Mutating an antibody Fv against a Flavobacterium DUF4907 protein

The starting design is an antibody Fv set against a DUF4907 domain-containing protein from Flavobacterium, or possibly one domain of it. All structures and binding outcomes here are computed, and none comes from an assay.

Target: MKNQFIVVLIIVCLIGCRKEPQFSTATFQTRNGWGYTIAINKKVVIKQSIIPTVVGNQSFVTKKEALKTAAVVLRKLKRFGNPTLTKNEIDSLQITYQHE

Starting design: VH: DVQLQESGPSLVKPSQTLSLTCSVTGDSISGDPWSWIRKFPGNRLEYMGYVDDDGDTHYNPSLKSRISITRDTSKNQYYLDLNSVTTEDTATYYCANKPQDYWGQGTLVTVSA VL: DIVLTQSPATLSVTPGNSVSLSCRASQSVEQILHWYQQKSHESPRLLIKYAFFLDSGIPSRFSGSGSGTDFTLSINSVETEDFGMYFCQQRFSAPPTFGGGTKLEIK

In silico complex, binder last:
Amino acid sequence: MKNQFIVVLIIVCLIGCRKEPQFSTATFQTRNGWGYTIAINKKVVIKQSIIPTVVGNQSFVTKKEALKTAAVVLRKLKRFGNPTLTKNEIDSLQITYQHE
Amino acid sequence: DVQLQESGPSLVKPSQTLSLTCSVTGDSISGDPWSWIRKFPGNRLEYMGYVDDDGDTHYNPSLKSRISITRDTSKNQYYLDLNSVTTEDTATYYCANKPQDYWGQGTLVTVSA
Amino acid sequence: DIVLTQSPATLSVTPGNSVSLSCRASQSVEQILHWYQQKSHESPRLLIKYAFFLDSGIPSRFSGSGSGTDFTLSINSVETEDFGMYFCQQRFSAPPTFGGGTKLEIK
Repeated sequence: MKNQFIVVLIIVCLIGCRKEPQFSTATFQTRNGWGYTIAINKKVVIKQSIIPTVVGNQSFVTKKEALKTAAVVLRKLKRFGNPTLTKNEIDSLQITYQHE
Repeated sequence: DVQLQESGPSLVKPSQTLSLTCSVTGDSISGDPWSWIRKFPGNRLEYMGYVDDDGDTHYNPSLKSRISITRDTSKNQYYLDLNSVTTEDTATYYCANKPQDYWGQGTLVTVSA
Repeated sequence: DIVLTQSPATLSVTPGNSVSLSCRASQSVEQILHWYQQKSHESPRLLIKYAFFLDSGIPSRFSGSGSGTDFTLSINSVETEDFGMYFCQQRFSAPPTFGGGTKLEIK
């Protein structure tokens, strides 16, 4: 049984373990809405429960908006190694949020 | 196999422009961000800026008025120009790519009268 | 700018013993924290990316842990080739910043 797990791990590494990291996104439910995670090789490296740059602790209203934002963050992380969104980038996504 | 090599003068006088070249082999510079980083005496590292795959530049605000990073994709080279240097700009200068996966050897630049 | 504070500044160790190096961020950098090694007369070498993932070719005696503001680089059974400088770097918030480094030296 122990050796079977080792063999499976080695086989998976030969098929999918290349030098390139495998990025993924997911959503999760917060108290007030939705957040997203970004993972590398299934290990979460970013967990964002609130809309970045927006005043207050507001979650994304919908799963779709969280995923749309996560896609931009993922692209920046992969391309630049820097996942930080600007206010202009958030505004261009047309995310629903409450002022005040 | 990506390799980066810095070249340029080892001595620059105050108020002059420090100009360095990074020569890249094993990958095209047109597809990735390419950066400059410096290490001061006393082991402090500073991220200076980068040029991205669209040719747009992004600079550390502390250097924004003095720094220029440019590239020549036909020579597979990118460049650092740092204007109006002082002795505080004495450092080892490195070129690097992507999230710092590949670094050049570094070149020591001394700013001295 | 996000300040990364590394401790201790110098760490003396007998080869074969294990060590841990600390990096603390002035604010959360999530997992976007990298570790570099620089030996004398060499360029920096990426060891660990995203706090946990060993870069290709890095020996398994190196490991990383932590998230948010507190990060650790561990070296099990230090070898003589491991002596040198170790730097953490964050790329979560622009500009990227580095810690002041920890010198690992022979006891």

H: and L: mark the binder's heavy and light chains, each numbered sequentially rather than by an antibody scheme. Residues without a prefix are the target's.

The light chain makes most of the contacts. Its CDR-L1 runs along the strand holding V45, I46 and K47, while CDR-L2 meets I40, N41, K43 and the helical L77. CDR-L3 reaches from F80 into the loop at P83 and T84. On the heavy chain, H:P33 and H:D52 rest against F80, and H:D53 forms a salt bridge with R79.

1. Q: L:F92 rests on P83 and hydrogen-bonds to T84 through its backbone. Which way does L:F92W move predicted binding? A: Upward, so it is carried forward. Tryptophan keeps both contacts and also reaches I46, while L:F52 gains I40 and L:F53 trades I40 for P21. The larger ring probably helps by spanning the hydrophobic surface between strand and loop.

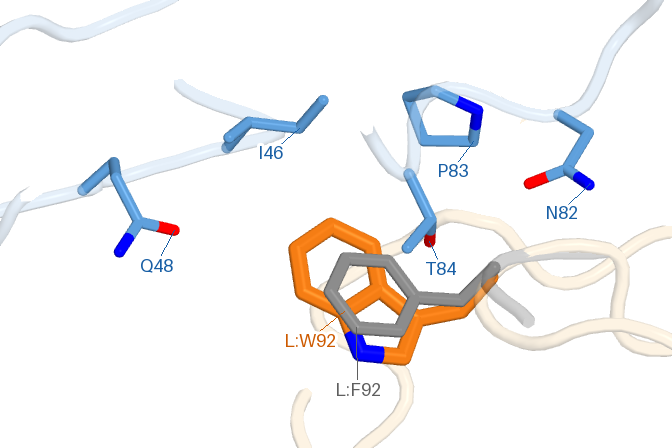
L:F92W beside I46, P83 and T84, with the old side chain gray, the new one orange and target residues blue. The close-ups each come from a single predicted structure, whose polar contacts are dashed; some don't hold up in repeat predictions, and the text doesn't count them.

2. Q: L:Q31 lies against V45 and shares a backbone hydrogen bond with it. Is L:Q31K a predicted improvement? A: Yes, and it is kept. The bond persists, lysine lies along K43, V44 and V45, and L:F52 picks up V45. These contacts do not settle the cause, and charge pairing is unlikely because K43 is also positive.

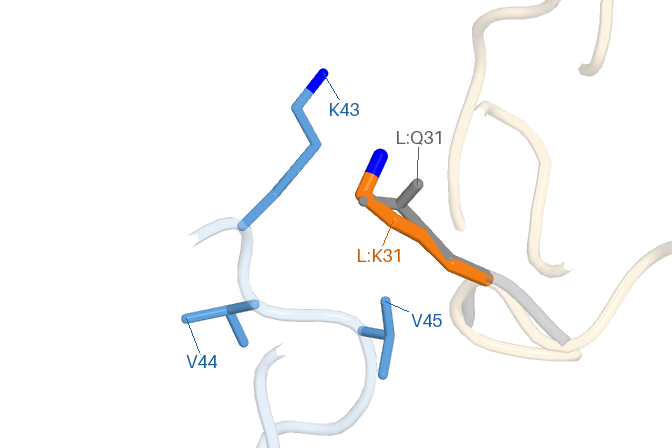
L:Q31K with K43, V44 and V45.

3. Q: L:W92 covers I46 and P83. Should L:W92Q be expected to bind worse than the best design so far? A: Yes, worse, so tryptophan stays. Glutamine keeps the backbone bond to T84 but loses both packing contacts, and a new backbone bond from H:G31 to R79 does not compensate. This patch appears to favor a broad nonpolar face.

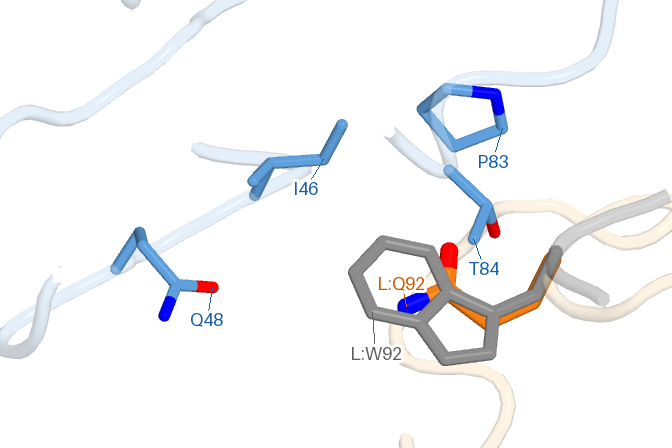
L:W92Q with I46, P83 and T84.

4. Q: L:F53 now contacts E20, P21 and N41, while L:A94 only grazes N82. Does L:F53L with L:A94L retain, exceed or fall short of the predicted binding of the best design so far? A: It exceeds it, and both mutations are kept. L:L53 contacts only P21 and L:L94 settles against N82, while L:Y50 loses F23 and L:F52 loses V45. A better fit at either site could be responsible.

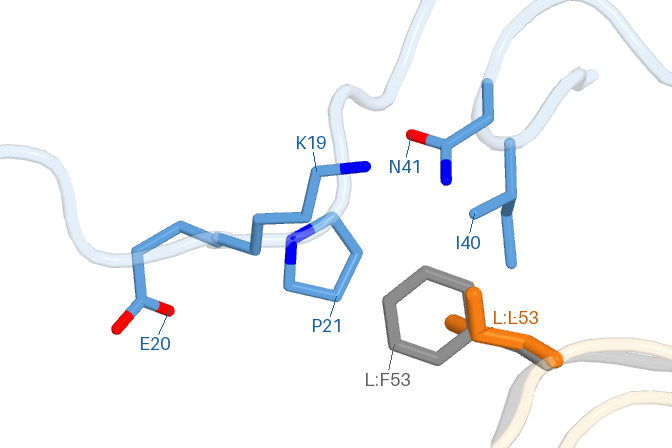
L:F53L with E20, P21 and N41.

5. Q: L:R91 hydrogen-bonds to the F80 backbone, lies against G81 and bonds to N82 through its own backbone. If I introduce L:R91M, does predicted binding go down? A: No, it holds about steady, and arginine stays. Methionine loses the F80 bond but keeps the other contacts, suggesting that this bond and the positive charge add little.

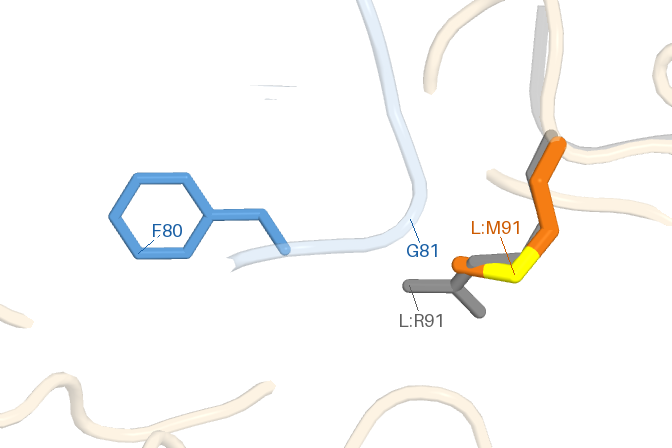
L:R91M with F80 and G81.

6. Q: L:Y50 sits against I40 and L77. In which direction does L:Y50I shift computed binding? A: Sharply downward, so it is dropped. Isoleucine touches both residues and V45 too, but L:I32 loses V45 and L77, and L:L94 loses N82, despite small gains elsewhere. A branched side chain may be unable to support the surrounding packing as the flat ring does.

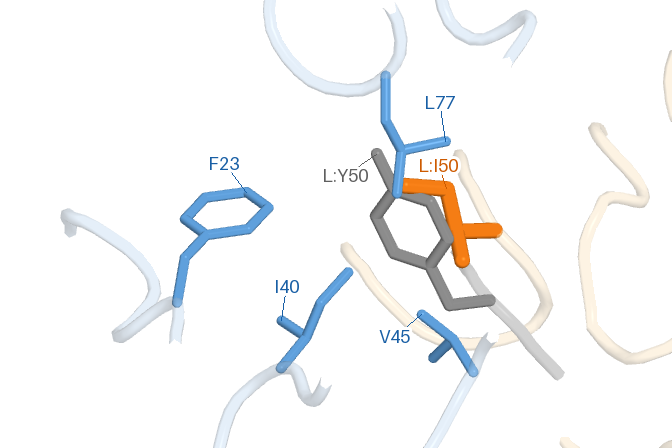
L:Y50I with I40, V45 and L77.

7. Q: L:F52 rests on I40 and K43. Does L:F52G improve predicted binding? A: No, it is a large regression and is discarded. Glycine makes no lasting target contact, and L:K31 loses K43. Removing the ring probably uncovers I40 and the nonpolar stem of K43.

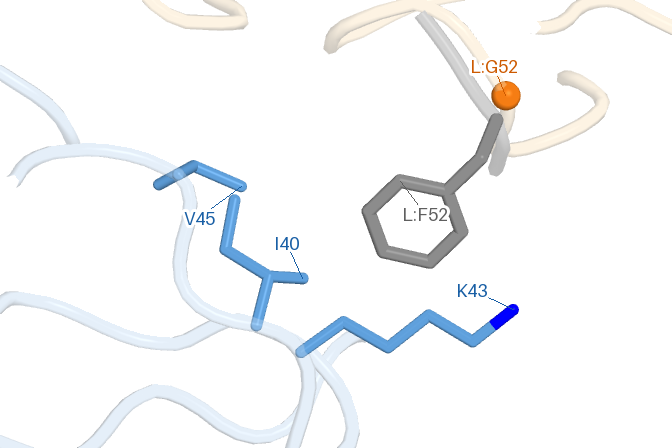
L:F52G with I40, K43 and V45.

8. Q: L:K31 lies along K43 and V45, and L:S93 brushes N82 and T84. Is L:K31W with L:S93T expected to bind worse than the best design so far? A: Yes, far worse, and neither is kept. Tryptophan trades K43 for V44, and threonine just brushes T84. L:I32 loses V45 and L77, and L:F52 shifts from I40 to V45. The bulky ring may displace its neighbors, though the threonine could share the blame.

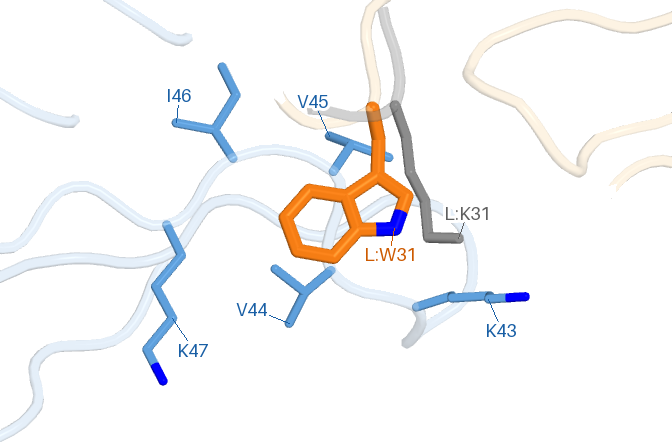
L:K31W with K43, V44 and V45.

9. Q: H:G31 makes only glancing contact with R79. Does H:G31R match, exceed or fall short of the best design so far in predicted binding? A: It roughly matches it and is not adopted. The new hydrogen bond to R79 uses the binder's backbone, so the added side chain seems to contribute little.

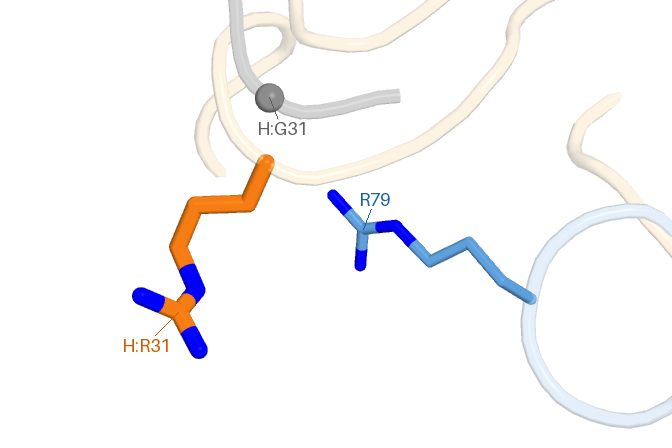
H:G31R with R79.

10. Q: L:I32 nestles among V45, I46, L77 and P83, and L:Y50 meets I40 and L77. If I introduce L:I32L and L:Y50N, does predicted binding go down? A: Yes, it drops steeply, and both are discarded. Leucine loses V45, asparagine loses L77, and L:R91 loses its F80 bond. A small polar residue likely suits this hydrophobic patch poorly, although the two effects cannot be separated.

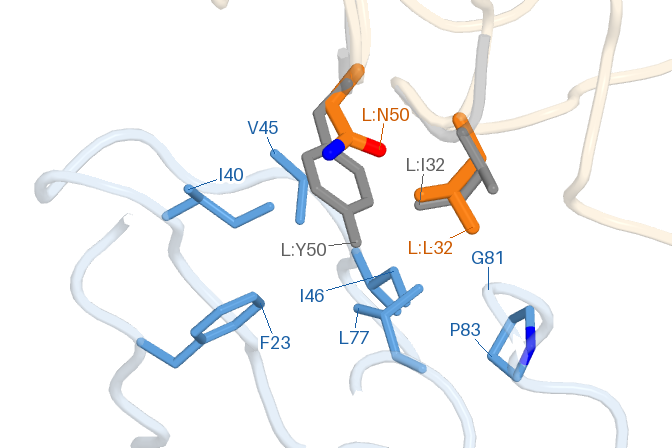
L:I32L and L:Y50N with I40, V45, I46, L77 and P83.

11. Q: L:L53 rests on P21. Which way does L:L53N move predicted binding? A: Downward, so leucine stays. Asparagine gives up P21 for a hydrogen bond to N41, L:F52 gains V45, and L:K31 sits close to the like-charged K43. A bond that competes with water may be a poor exchange for nonpolar packing.

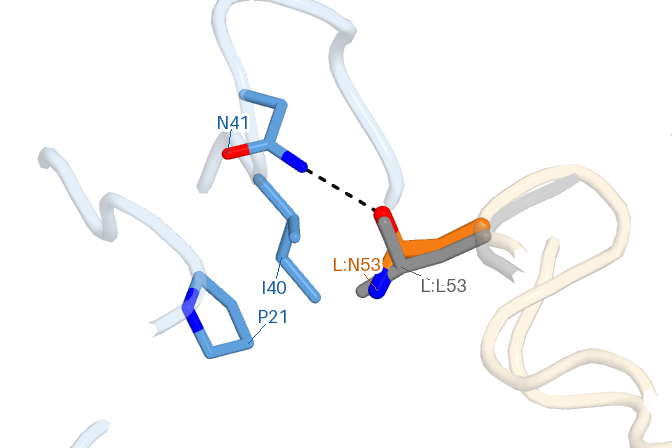
L:L53N with P21, I40 and N41.

12. Q: L:F52 spans I40 and K43. Is L:F52H a predicted improvement? A: No, it is a large regression and is dropped. Histidine keeps K43 but loses I40, and the charges of L:K31 and K43 again come close. The smaller, more polar ring seems unable to cover I40.

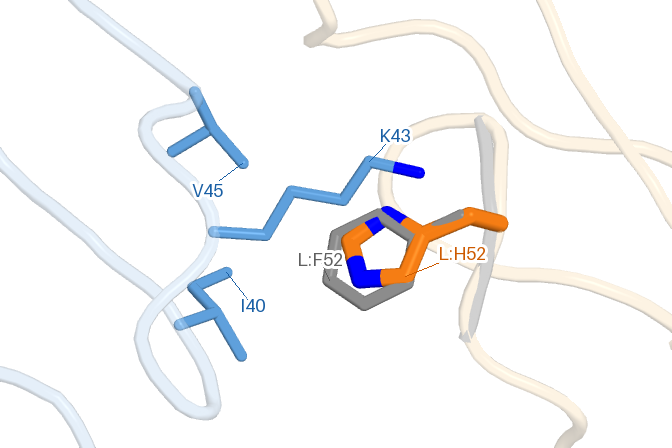
L:F52H with I40, K43 and V45.

13. Q: H:G31 grazes R79, while L:K31 contacts K43 and V45 and bonds to the V45 backbone. Should H:G31Q with L:K31L be expected to bind worse than the best design so far? A: Yes, worse, so neither is kept. Glutamine bonds to R79 through its backbone. Leucine keeps the packing, but the V45 bond disappears, as does the bond from L:E30 to the K47 backbone. Weaker pairing with the strand is a plausible cause, though neither mutation is tested alone.

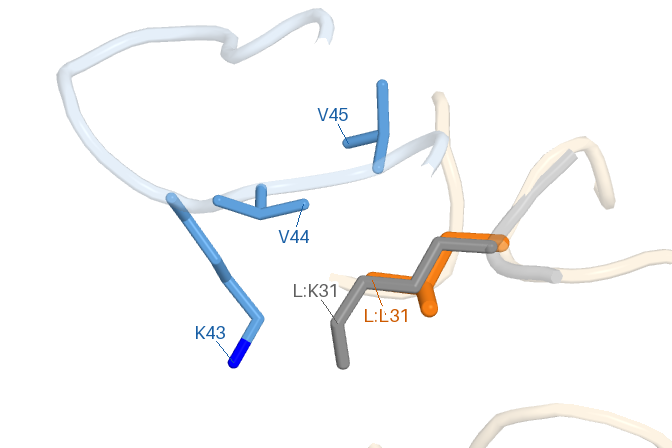
L:K31L with K43, V44 and V45.

14. Q: H:P99, in CDR-H3, only skims F80 and G81. Does H:P99L retain, exceed or fall short of the predicted binding of the best design so far? A: It retains about the same, and proline stays. Leucine also just skims them, so the position probably lies too far out to matter much.

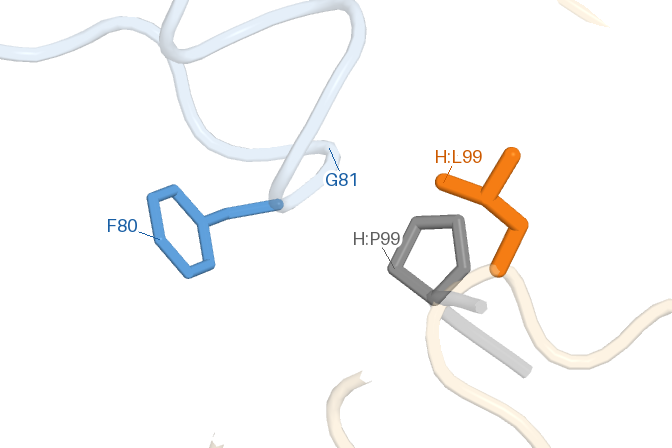
H:P99L with F80 and G81.

15. Q: H:G31 grazes R79, and L:R91 engages F80, G81 and N82. If I introduce H:G31R and L:R91Q, does predicted binding go down? A: No, it holds about steady, and the pair is not adopted. H:R31 finds no lasting contact. Glutamine, like methionine, keeps G81 and N82 without the F80 bond, which again looks dispensable.

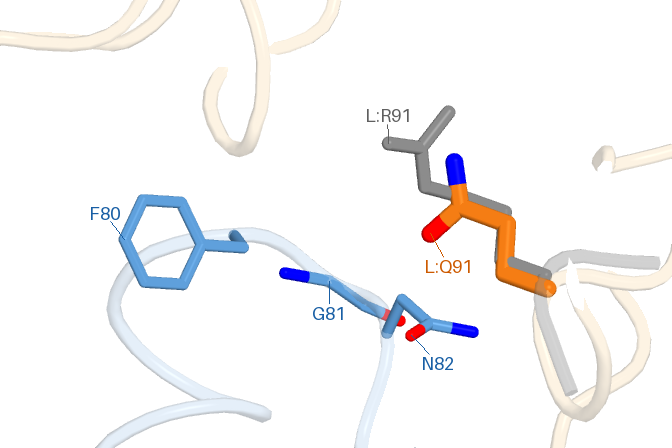
L:R91Q with F80, G81 and N82.

16. Q: L:K31 lies along K43 and V45 and pairs with the V45 backbone. In which direction does L:K31G shift computed binding? A: In neither to speak of, so lysine stays. Glycine loses the packing but keeps the backbone bond. The main chain thus seems to matter more than the side chain here, leaving lysine's earlier advantage over glutamine unexplained.

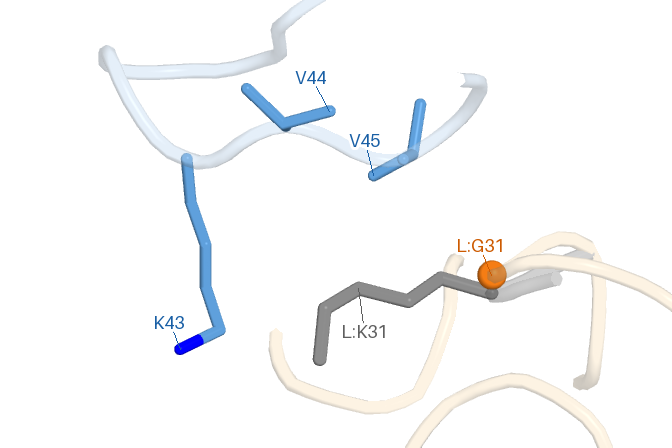
L:K31G with K43, V44 and V45.

17. Q: L:F52 contacts I40 and K43, and L:R91 engages F80, G81 and N82. Does L:F52L with L:R91L improve predicted binding? A: No, it is a large regression, and both are dropped. L:L52 loses I40, L:L91 loses the F80 bond, L:K31 loses K43 and L:L53 loses P21. L:F52L is the likelier cause, since the other replacements there also lose I40 and fare badly, whereas the others at L:91 are tolerated.

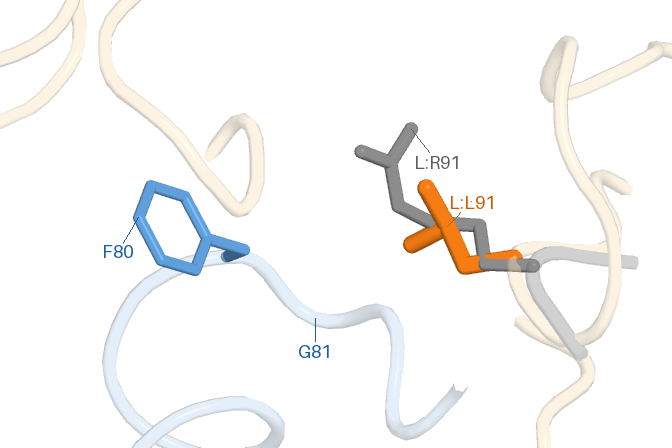
L:R91L with F80 and G81.

The best design overall comes from trial 4 and carries L:Q31K, L:F53L, L:F92W and L:A94L. It is predicted to bind far better than the start, with moderate confidence in the modelled interface.

Final design: VH: DVQLQESGPSLVKPSQTLSLTCSVTGDSISGDPWSWIRKFPGNRLEYMGYVDDDGDTHYNPSLKSRISITRDTSKNQYYLDLNSVTTEDTATYYCANKPQDYWGQGTLVTVSA VL: DIVLTQSPATLSVTPGNSVSLSCRASQSVEKILHWYQQKSHESPRLLIKYAFLLDSGIPSRFSGSGSGTDFTLSINSVETEDFGMYFCQQRWSLPPTFGGGTKLEIK

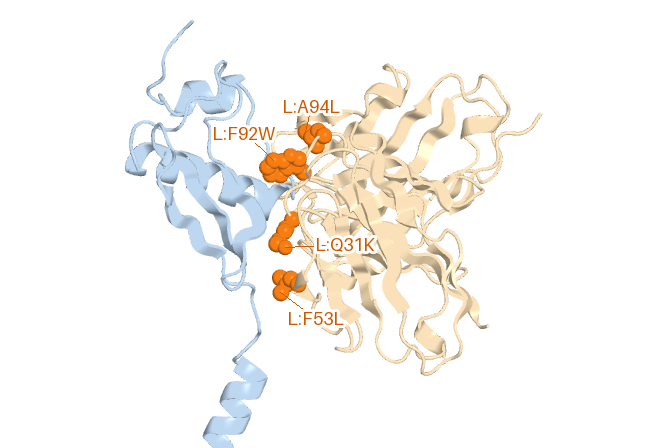
The whole final complex, with the target pale blue, the binder pale orange and side chains that differ from the start as orange spheres.

For this target, the predictions favor light-chain cover of the hydrophobic surface formed by I40, V45, I46, L77 and P83. That means tyrosine at L:50, phenylalanine at L:52 and tryptophan at L:92, with L:I32 in the middle, though that isoleucine is never varied alone. They also favor leucine over asparagine at L:53 against P21, and keeping CDR-L1's hydrogen bonds to the V45 and K47 backbone, with lysine or glycine at L:31. Leucine at L:94 belongs to a favorable pair, but its own share is unknown.

L:91, H:31 and H:99 look tolerant but offer no predicted gain, and the heavy chain's H:P33 contact with F80 and H:D53 salt bridge with R79 remain untested. The predictions argue against smaller or nonaromatic replacements at L:50, L:52 and L:92, against trading nonpolar packing for a hydrogen bond at L:53 and, less certainly, against bulky hydrophobic side chains at L:31.